Reshaping a nanobody interface with a VCBS repeat-containing protein

A tyrosine on a beta strand marks this site, offering a binder both an aromatic side chain and a backbone to pair with. It belongs to the target, a VCBS repeat-containing protein from the Bacteroidota/Chlorobiota group, and the binder is a nanobody. All structures and binding outcomes here are computed predictions, and none comes from an assay.

Target sequence, possibly a single domain: MRVFIFLLILLPVNGLAQELPEWARQRLKAHENIFEVNNDFNPIFYVADFDGDDIPDIAIAVKNKLRDNMSGIIFYLGNETYFLAGGANGFGNAGGDFSWVDEWKIFDKEKTYQITFKENGDIEGDEEVLLNNPAISIRQTEGSGGLIYFNGEKFIWIHQGG

Starting nanobody: QVQLQESGGGLVQAGGSLRLSCAASGRTSSNMIMGWFRQAPGKEREFVAAVSWGGGTTYNADSVKGRFTISRDNAKNTVSLQMNSLKPEDTAVYYCAAIDLTYGTGDAYDYWGQGTQVTVSS

Predicted complex (target, then binder):
Amino acid sequence: MRVFIFLLILLPVNGLAQELPEWARQRLKAHENIFEVNNDFNPIFYVADFDGDDIPDIAIAVKNKLRDNMSGIIFYLGNETYFLAGGANGFGNAGGDFSWVDEWKIFDKEKTYQITFKENGDIEGDEEVLLNNPAISIRQTEGSGGLIYFNGEKFIWIHQGG
Amino acid sequence: QVQLQESGGGLVQAGGSLRLSCAASGRTSSNMIMGWFRQAPGKEREFVAAVSWGGGTTYNADSVKGRFTISRDNAKNTVSLQMNSLKPEDTAVYYCAAIDLTYGTGDAYDYWGQGTQVTVSS
């Protein structure tokens, strides 16, 4: 007779939570009447050099409490600027509410594609896009999505469809 | 750019009411949030209430919930704060502030008024 002992390790109540860097926590606290962290996203943030200036930046999943808790991503850049994608701020074909997103991650490759469109709005095809900065990918699993990418001047949406 | 000018401050007895107004001039947008902060002597500036410019949704700090009402008037480009059931602890300089959620810099809100004094006597 074999006895299997499973050791269940219980984390304490104040256990291993994802913690924002102190500088980012202060930036988010300054906007606490507007945003709360959106725990439906996993993880709740990513750190990278999104604007390519060699200073760490952060992308945080948030809900906009002043606009029907619409889901979005706030970027706090190390140069003390910010940009909101979604959260009632319409952002290309991604729209203003990111509640459709069930998968998000850093995209850190030098090449990607974007969907091209005919004048009547129909899909024409795709084209290669070169990236100089890491981007945030948002999408439905095996479905529609795209990249939130800083092109050297501003954040843009790179549409990648389903 | 946006310029903000407060009005309506003054002296009032506890239990009384006061209405603050904030006139916005310059470029405004539907993505703008406008609100009120206050700072009592020797204390940190604290959030009071905010309203979204485009949708009209409001949010009040717990310390003023049920007593203060923020509203906007699209035709006059103003935001108002109706303050009822005033208490001595509401005594502070009240600042109108605005933030454009599209893109910005610096602290919590990008644009600030000069402030208006509210004094609530016992």

Numbering runs sequentially along each chain and follows no antibody scheme. At the start, the nanobody's CDR3 loop lies along the target strand, with Gly104 and Gly106 making backbone hydrogen bonds to target Tyr82 and Glu80. Other CDR3 residues meet a target helix at His31, Asn33 and Ile34, while CDR1 and CDR2 reach the target loops carrying Leu66, Arg67 and Asn89.

1. The first trial changes methionine 32 to phenylalanine in CDR1 and alanine 108 to glycine in CDR3. Predicted binding is better than at the start, so this becomes the current lead. Position 32 has no lasting target contact in either form. Ala108 only grazes target Ala30 and His31, whereas Gly108 hydrogen bonds to His31 through its backbone, perhaps because losing the methyl allows a closer approach. Binder Ile33 also gains contact with target Ile34.

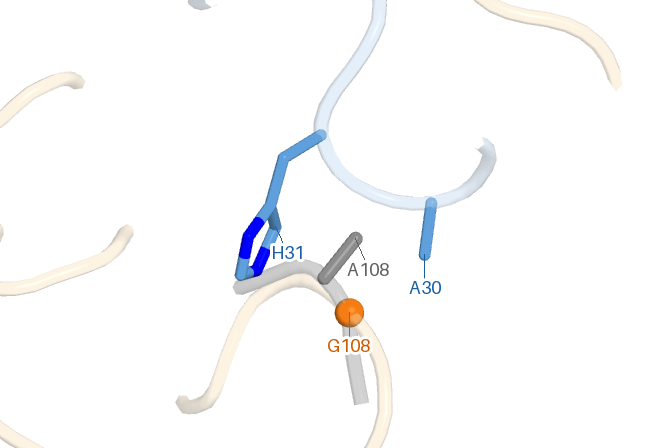
Alanine 108 to glycine beside target Ala30 and His31, with the old side chain gray, the new residue orange and the target blue. These views use one predicted model apiece and draw its polar contacts as dashes; the text counts only contacts that most of the models share.

2. Our calculations indicate that glycine 55 to phenylalanine in CDR2, with isoleucine 99 to leucine and aspartate 107 to tryptophan in CDR3, disfavors complex formation. In the lead, Ile99 rests against target His31 and Tyr82, while Gly55 skims target Arg67 and Asp107 lies near Arg27 and Ala30. Two large rings may crowd these margins, but the variant cannot be placed reliably enough to tell.

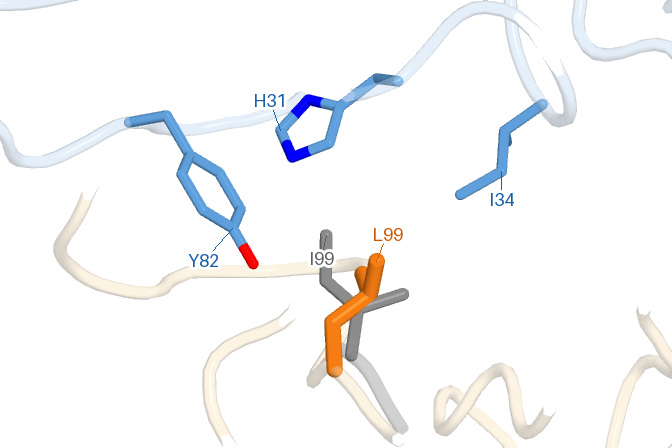
Isoleucine 99 to leucine, with target His31, Ile34 and Tyr82.

3. Given leucine 101 to tyrosine in CDR3, the variant is expected to surpass the current lead, and it is carried forward. Leucine touches target Ile34, Phe35 and Leu84. Tyrosine gives up Phe35 but reaches Ala88 and hydrogen bonds to Arg67, so its polar-tipped ring seems to suit the border of this hydrophobic patch. Binder Thr105 gains target Thr81, while binder Asn31 and Ser52 lose Asn89 and Arg67, respectively.

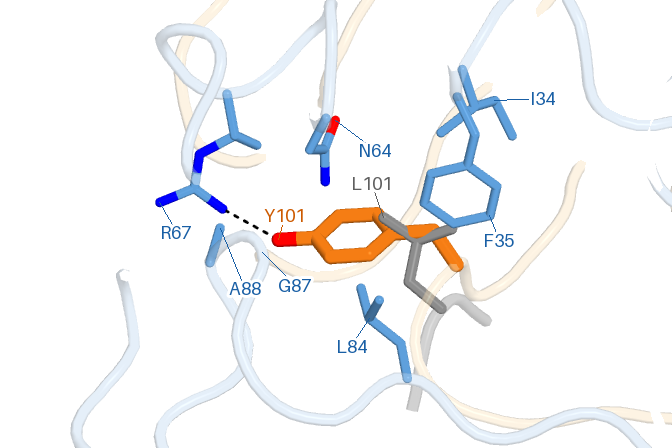
Leucine 101 to tyrosine among target Ile34, Phe35, Arg67, Leu84 and Ala88.

4. Threonine 57 to tryptophan in CDR2 and threonine 105 to phenylalanine in CDR3 are compared with the lead, and predicted binding is far worse. The threonines lie against target Leu66 and Thr81, respectively. Either aromatic replacement may be too bulky, though no dependable complex emerges to show it.

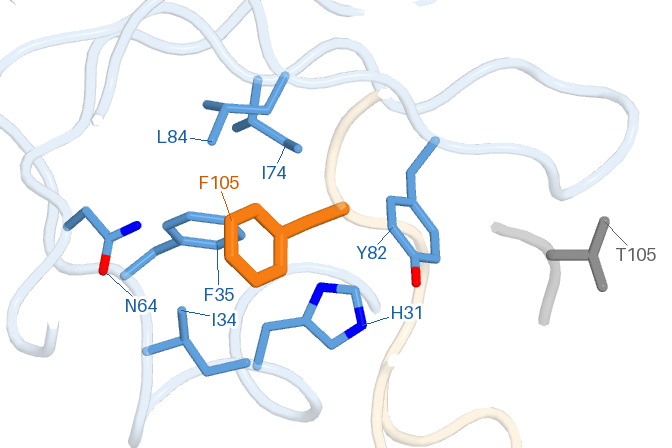
Threonine 105 to phenylalanine, overlaid on the earlier pose, with target His31, Ile34, Tyr82 and Leu84.

5. The calculations indicate that glycine 104 to alanine with threonine 105 to glutamine strongly disfavors binding. The variant's placement is uncertain. Since Gly104 pairs with the backbone of target Tyr82, even a methyl might disturb that arrangement, but the glutamine could also be responsible.

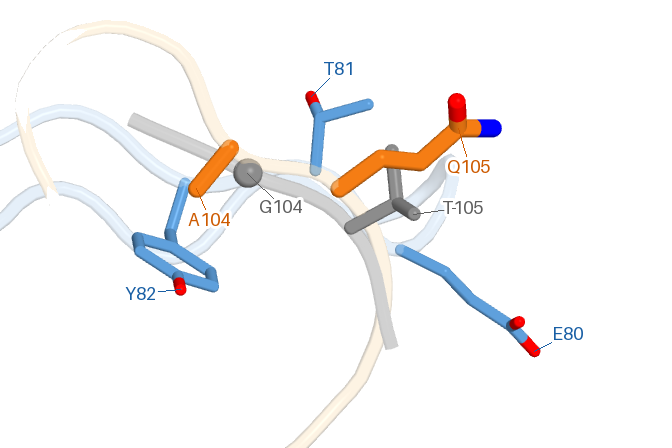
Glycine 104 to alanine and threonine 105 to glutamine beside target Glu80, Thr81 and Tyr82.

6. With serine 30 to aspartate, tyrosine 59 to phenylalanine and tyrosine 103 to glutamate, one in each CDR, the variant is expected to outdo the lead and replaces it. Position 30 still brushes target Arg67, and the ring at 59 still covers target Asn33. Glu103 makes a backbone hydrogen bond to target Tyr82, which its predecessor only grazes. Binder Thr105 loses its packing against Thr81, however, and Asp107 loses a salt bridge to target Arg27, so the contacts explain the gain only partly.

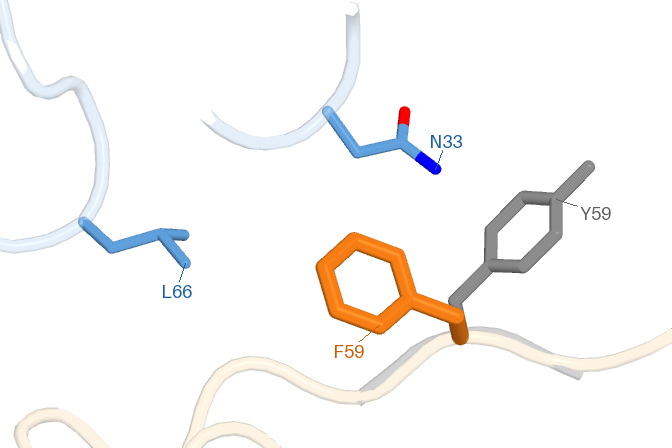
Tyrosine 59 to phenylalanine near target Asn33 and Leu66, with the old binder overlaid on the new pose.

7. This trial combines glycine 55 to serine, isoleucine 99 to alanine and tyrosine 101 to leucine. Computed binding is better, and all three are kept. Ser55 just reaches target Leu66, Ala99 has no persistent contact, and Leu101 holds target Ile34 but lets go of Phe35 and Leu84. The gains appear elsewhere: binder Asn31 hydrogen bonds to target Arg67 and the Ala88 backbone, and Phe59 meets Leu66. Smaller CDR3 side chains may let the other loops settle, although no single mutation can take the credit.

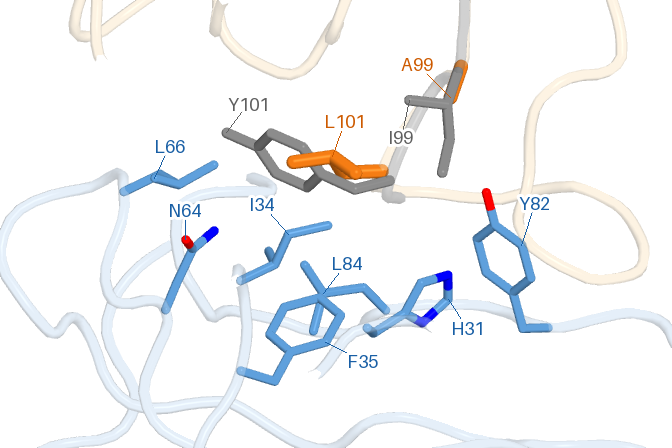
Tyrosine 101 to leucine and isoleucine 99 to alanine, with target His31, Ile34, Tyr82 and Leu84.

8. Modelling indicates that serine 52 to aspartate in CDR2 with glutamate 103 to leucine heavily disfavors the complex. In the lead, Ser52 makes only glancing contact with target Leu66, as Glu103 does with Tyr82 and Phe83. A charge beside Leu66 could be costly, but there is no trustworthy pose to check.

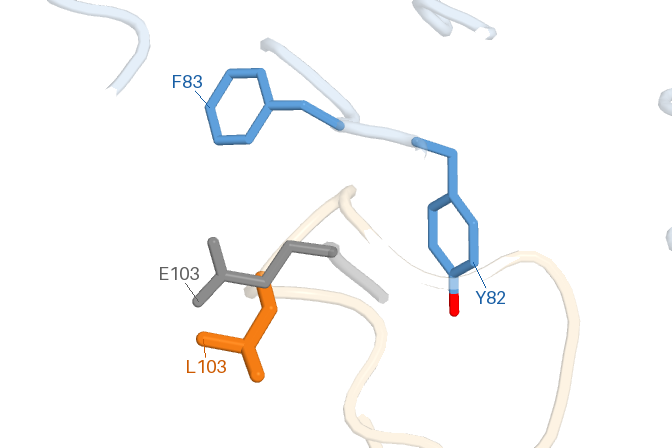
Glutamate 103 to leucine, overlaid on the earlier pose beside target Tyr82 and Phe83.

9. Given glycine 106 to phenylalanine alone, the variant is expected to fall far short of the lead. Gly106 pairs with the backbone of target Glu80, and replacing it leaves no convincing binding mode. The loop probably needs glycine's small size or its backbone freedom here.

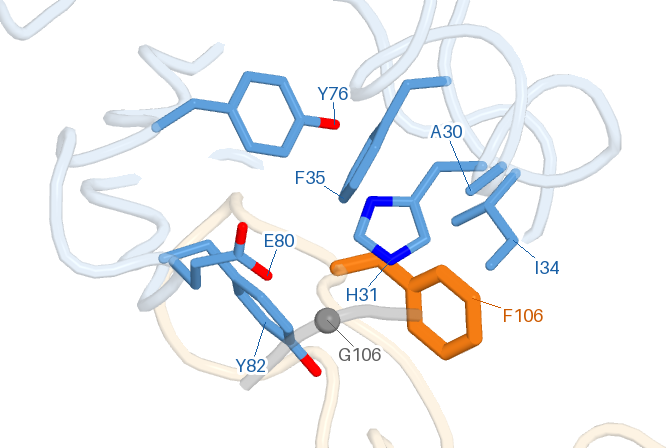
Glycine 106 to phenylalanine, overlaid on the earlier pose, with target His31, Tyr76, Glu80 and Tyr82.

10. Isoleucine 33 to leucine in CDR1 and leucine 101 to methionine give better predicted binding, making a new lead. Leu33 keeps target Ile34 but releases Leu66, while Met101 touches both. The flexible methionine plausibly bridges these hydrophobic side chains more easily than leucine does. Binder Thr102 also settles against target Leu84, and Glu103 recovers its backbone hydrogen bond to Tyr82.

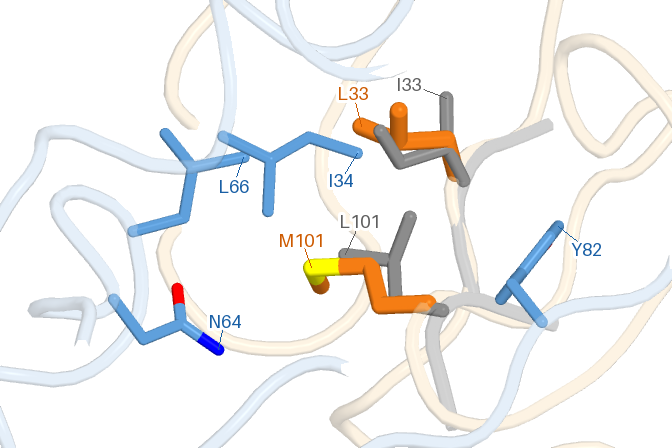
Leucine 101 to methionine and isoleucine 33 to leucine, with target Ile34, Asn64, Leu66 and Tyr82.

11. Our calculations indicate that threonine 57 to phenylalanine disfavors binding. Both side chains lean on target Leu66, and binder Ser55 even gains a hydrogen bond to that residue's backbone. The contacts do not explain the loss.

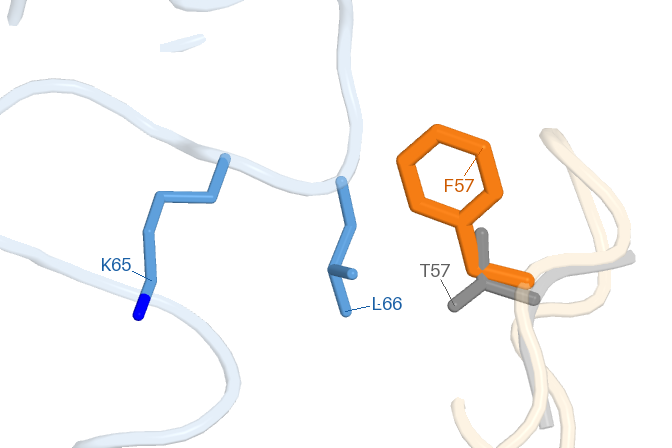
Threonine 57 to phenylalanine beside target Lys65 and Leu66.

12. With asparagine 31 to alanine, threonine 102 to phenylalanine and glutamate 103 to tryptophan, the variant is expected to trail the lead. Phe102 preserves the backbone pairing with target Leu84 and adds contact with Ala88, while Trp103 lies against target Phe83. But the hydrogen bonds from position 31 to Arg67 and Ala88, and from 103 to Tyr82, disappear. The added packing apparently does not repay them.

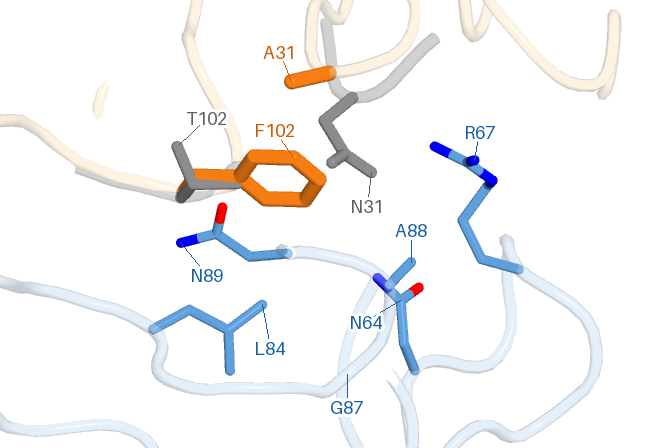
Threonine 102 to phenylalanine and asparagine 31 to alanine, with target Arg67, Leu84, Ala88 and Asn89.

13. This trial changes aspartate 30 to glutamate, glutamate 103 to aspartate and glycine 104 to serine, and computed binding is far worse. No reliable complex is found. In the lead, Asp30 is peripheral, whereas the backbones of 103 and 104 both bond to target Tyr82. Suspicion again falls on a side chain at 104, without proof.

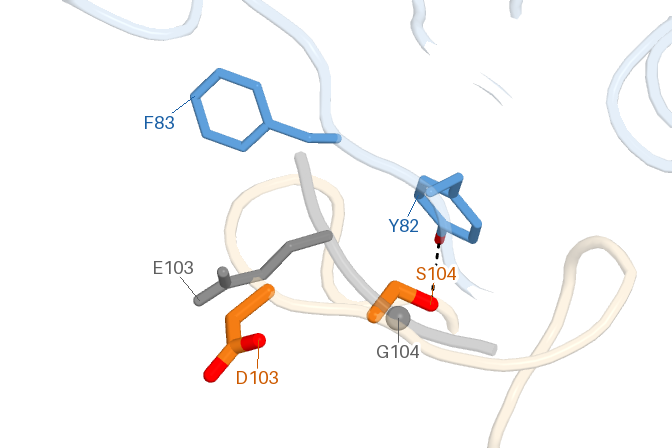
Glycine 104 to serine and glutamate 103 to aspartate beside target Tyr82 and Phe83.

14. The calculations indicate that phenylalanine 59 to tyrosine with threonine 105 to serine strongly disfavors the complex. Tyr59 retains target Asn33 and Leu66 and adds a hydrogen bond to the Asn33 backbone. Ser105 skims the target strand much as threonine does. Nothing in these contacts accounts for so large a drop.

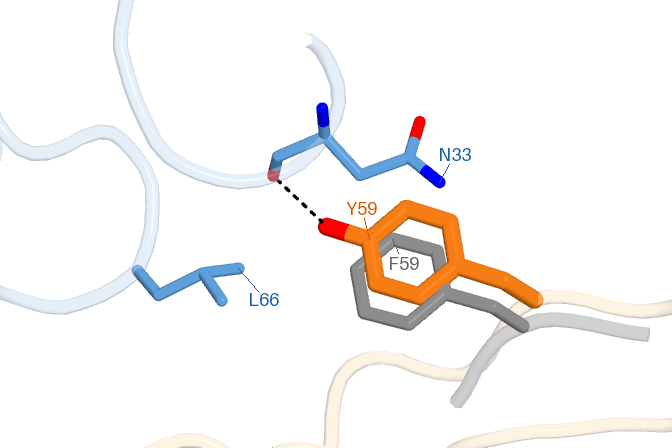
Phenylalanine 59 to tyrosine, with target Asn33 and Leu66.

15. Given glycine 104 to aspartate and glycine 108 to leucine, binding is expected to fall well below the lead's, by a large margin. Gly104 pairs with target Tyr82, and Gly108 lightly touches His31 and Tyr82. The variant's pose is unresolved, but added charge and bulk could distort this closely fitted loop.

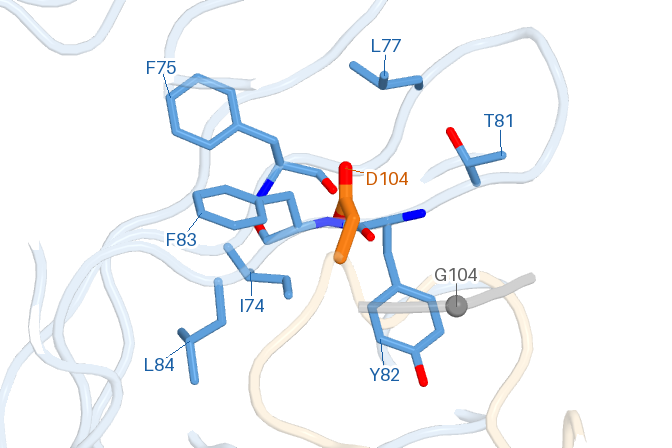
Glycine 104 to aspartate, overlaid on the earlier pose, with target Thr81, Tyr82, Phe83 and Leu84.

16. Leucine 33 to tyrosine, aspartate 100 to alanine and glycine 106 to arginine come together, and predicted binding is far worse. In the lead these positions engage target Ile34, Tyr82 and Glu80, respectively, and the variant has no credible placement. Losing Gly106 might suffice, as trial 9 suggests.

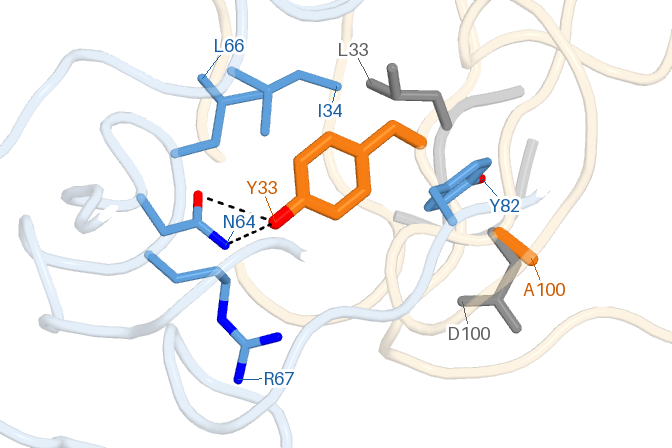
Leucine 33 to tyrosine and aspartate 100 to alanine, with target Ile34, Leu66, Arg67 and Tyr82.

17. Modelling indicates that phenylalanine 59 to tyrosine, threonine 102 to serine and threonine 105 to serine greatly disfavor binding. Ser102 keeps its backbone bond to target Leu84 but, lacking the methyl, no longer packs there. Binder Asn31 trades Arg67 and Ala88 for target Asn64, and Met101 loses Leu66, although CDR2 gains contacts there. The mutations at 59 and 105 already fare badly in trial 14, so Ser102 cannot be singled out.

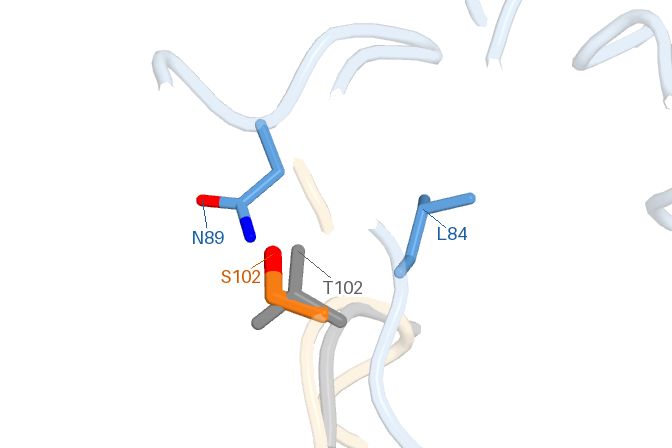
Threonine 102 to serine beside target Leu84 and Asn89.

The best design is the lead from trial 10, predicted to bind far better than the start. It carries the substituted residues Asp30, Phe32, Leu33, Ser55, Phe59, Ala99, Met101, Glu103 and Gly108.

Final sequence: QVQLQESGGGLVQAGGSLRLSCAASGRTSDNFLMGWFRQAPGKEREFVAAVSWGSGTTFNADSVKGRFTISRDNAKNTVSLQMNSLKPEDTAVYYCAAADMTEGTGDGYDYWGQGTQVTVSS

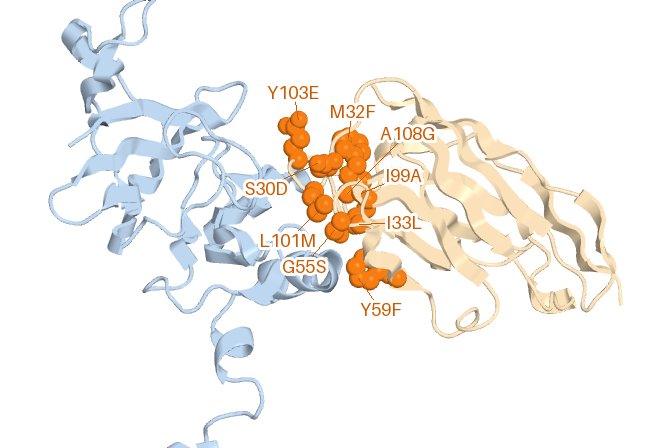
The final complex, with the target pale blue, the binder pale orange and side chains that differ from the start as orange spheres.

The predictions favor a binder that lays its CDR3 backbone along the target strand, with Thr102, Gly104 and Gly106 pairing with target Leu84, Tyr82 and Glu80. The backbones of binder Asp100 and Glu103 also hold Tyr82, and that of Asp107 holds target His31. Around this, they favor hydrophobic side chains for target Ile34 and Leu66, supplied by Leu33, a flexible Met101 and Phe59, which also covers target Asn33. A compact Thr57 beside Leu66 and a polar Asn31 bonding to target Arg67 and Ala88 complete the interface.

They argue against replacing binder Gly106 or putting an aromatic ring at 57. On the weaker evidence of combined mutations, they also argue against replacing Gly104 or Thr105. Extra bulk or an extra hydrogen bond is no guarantee of better predicted binding here.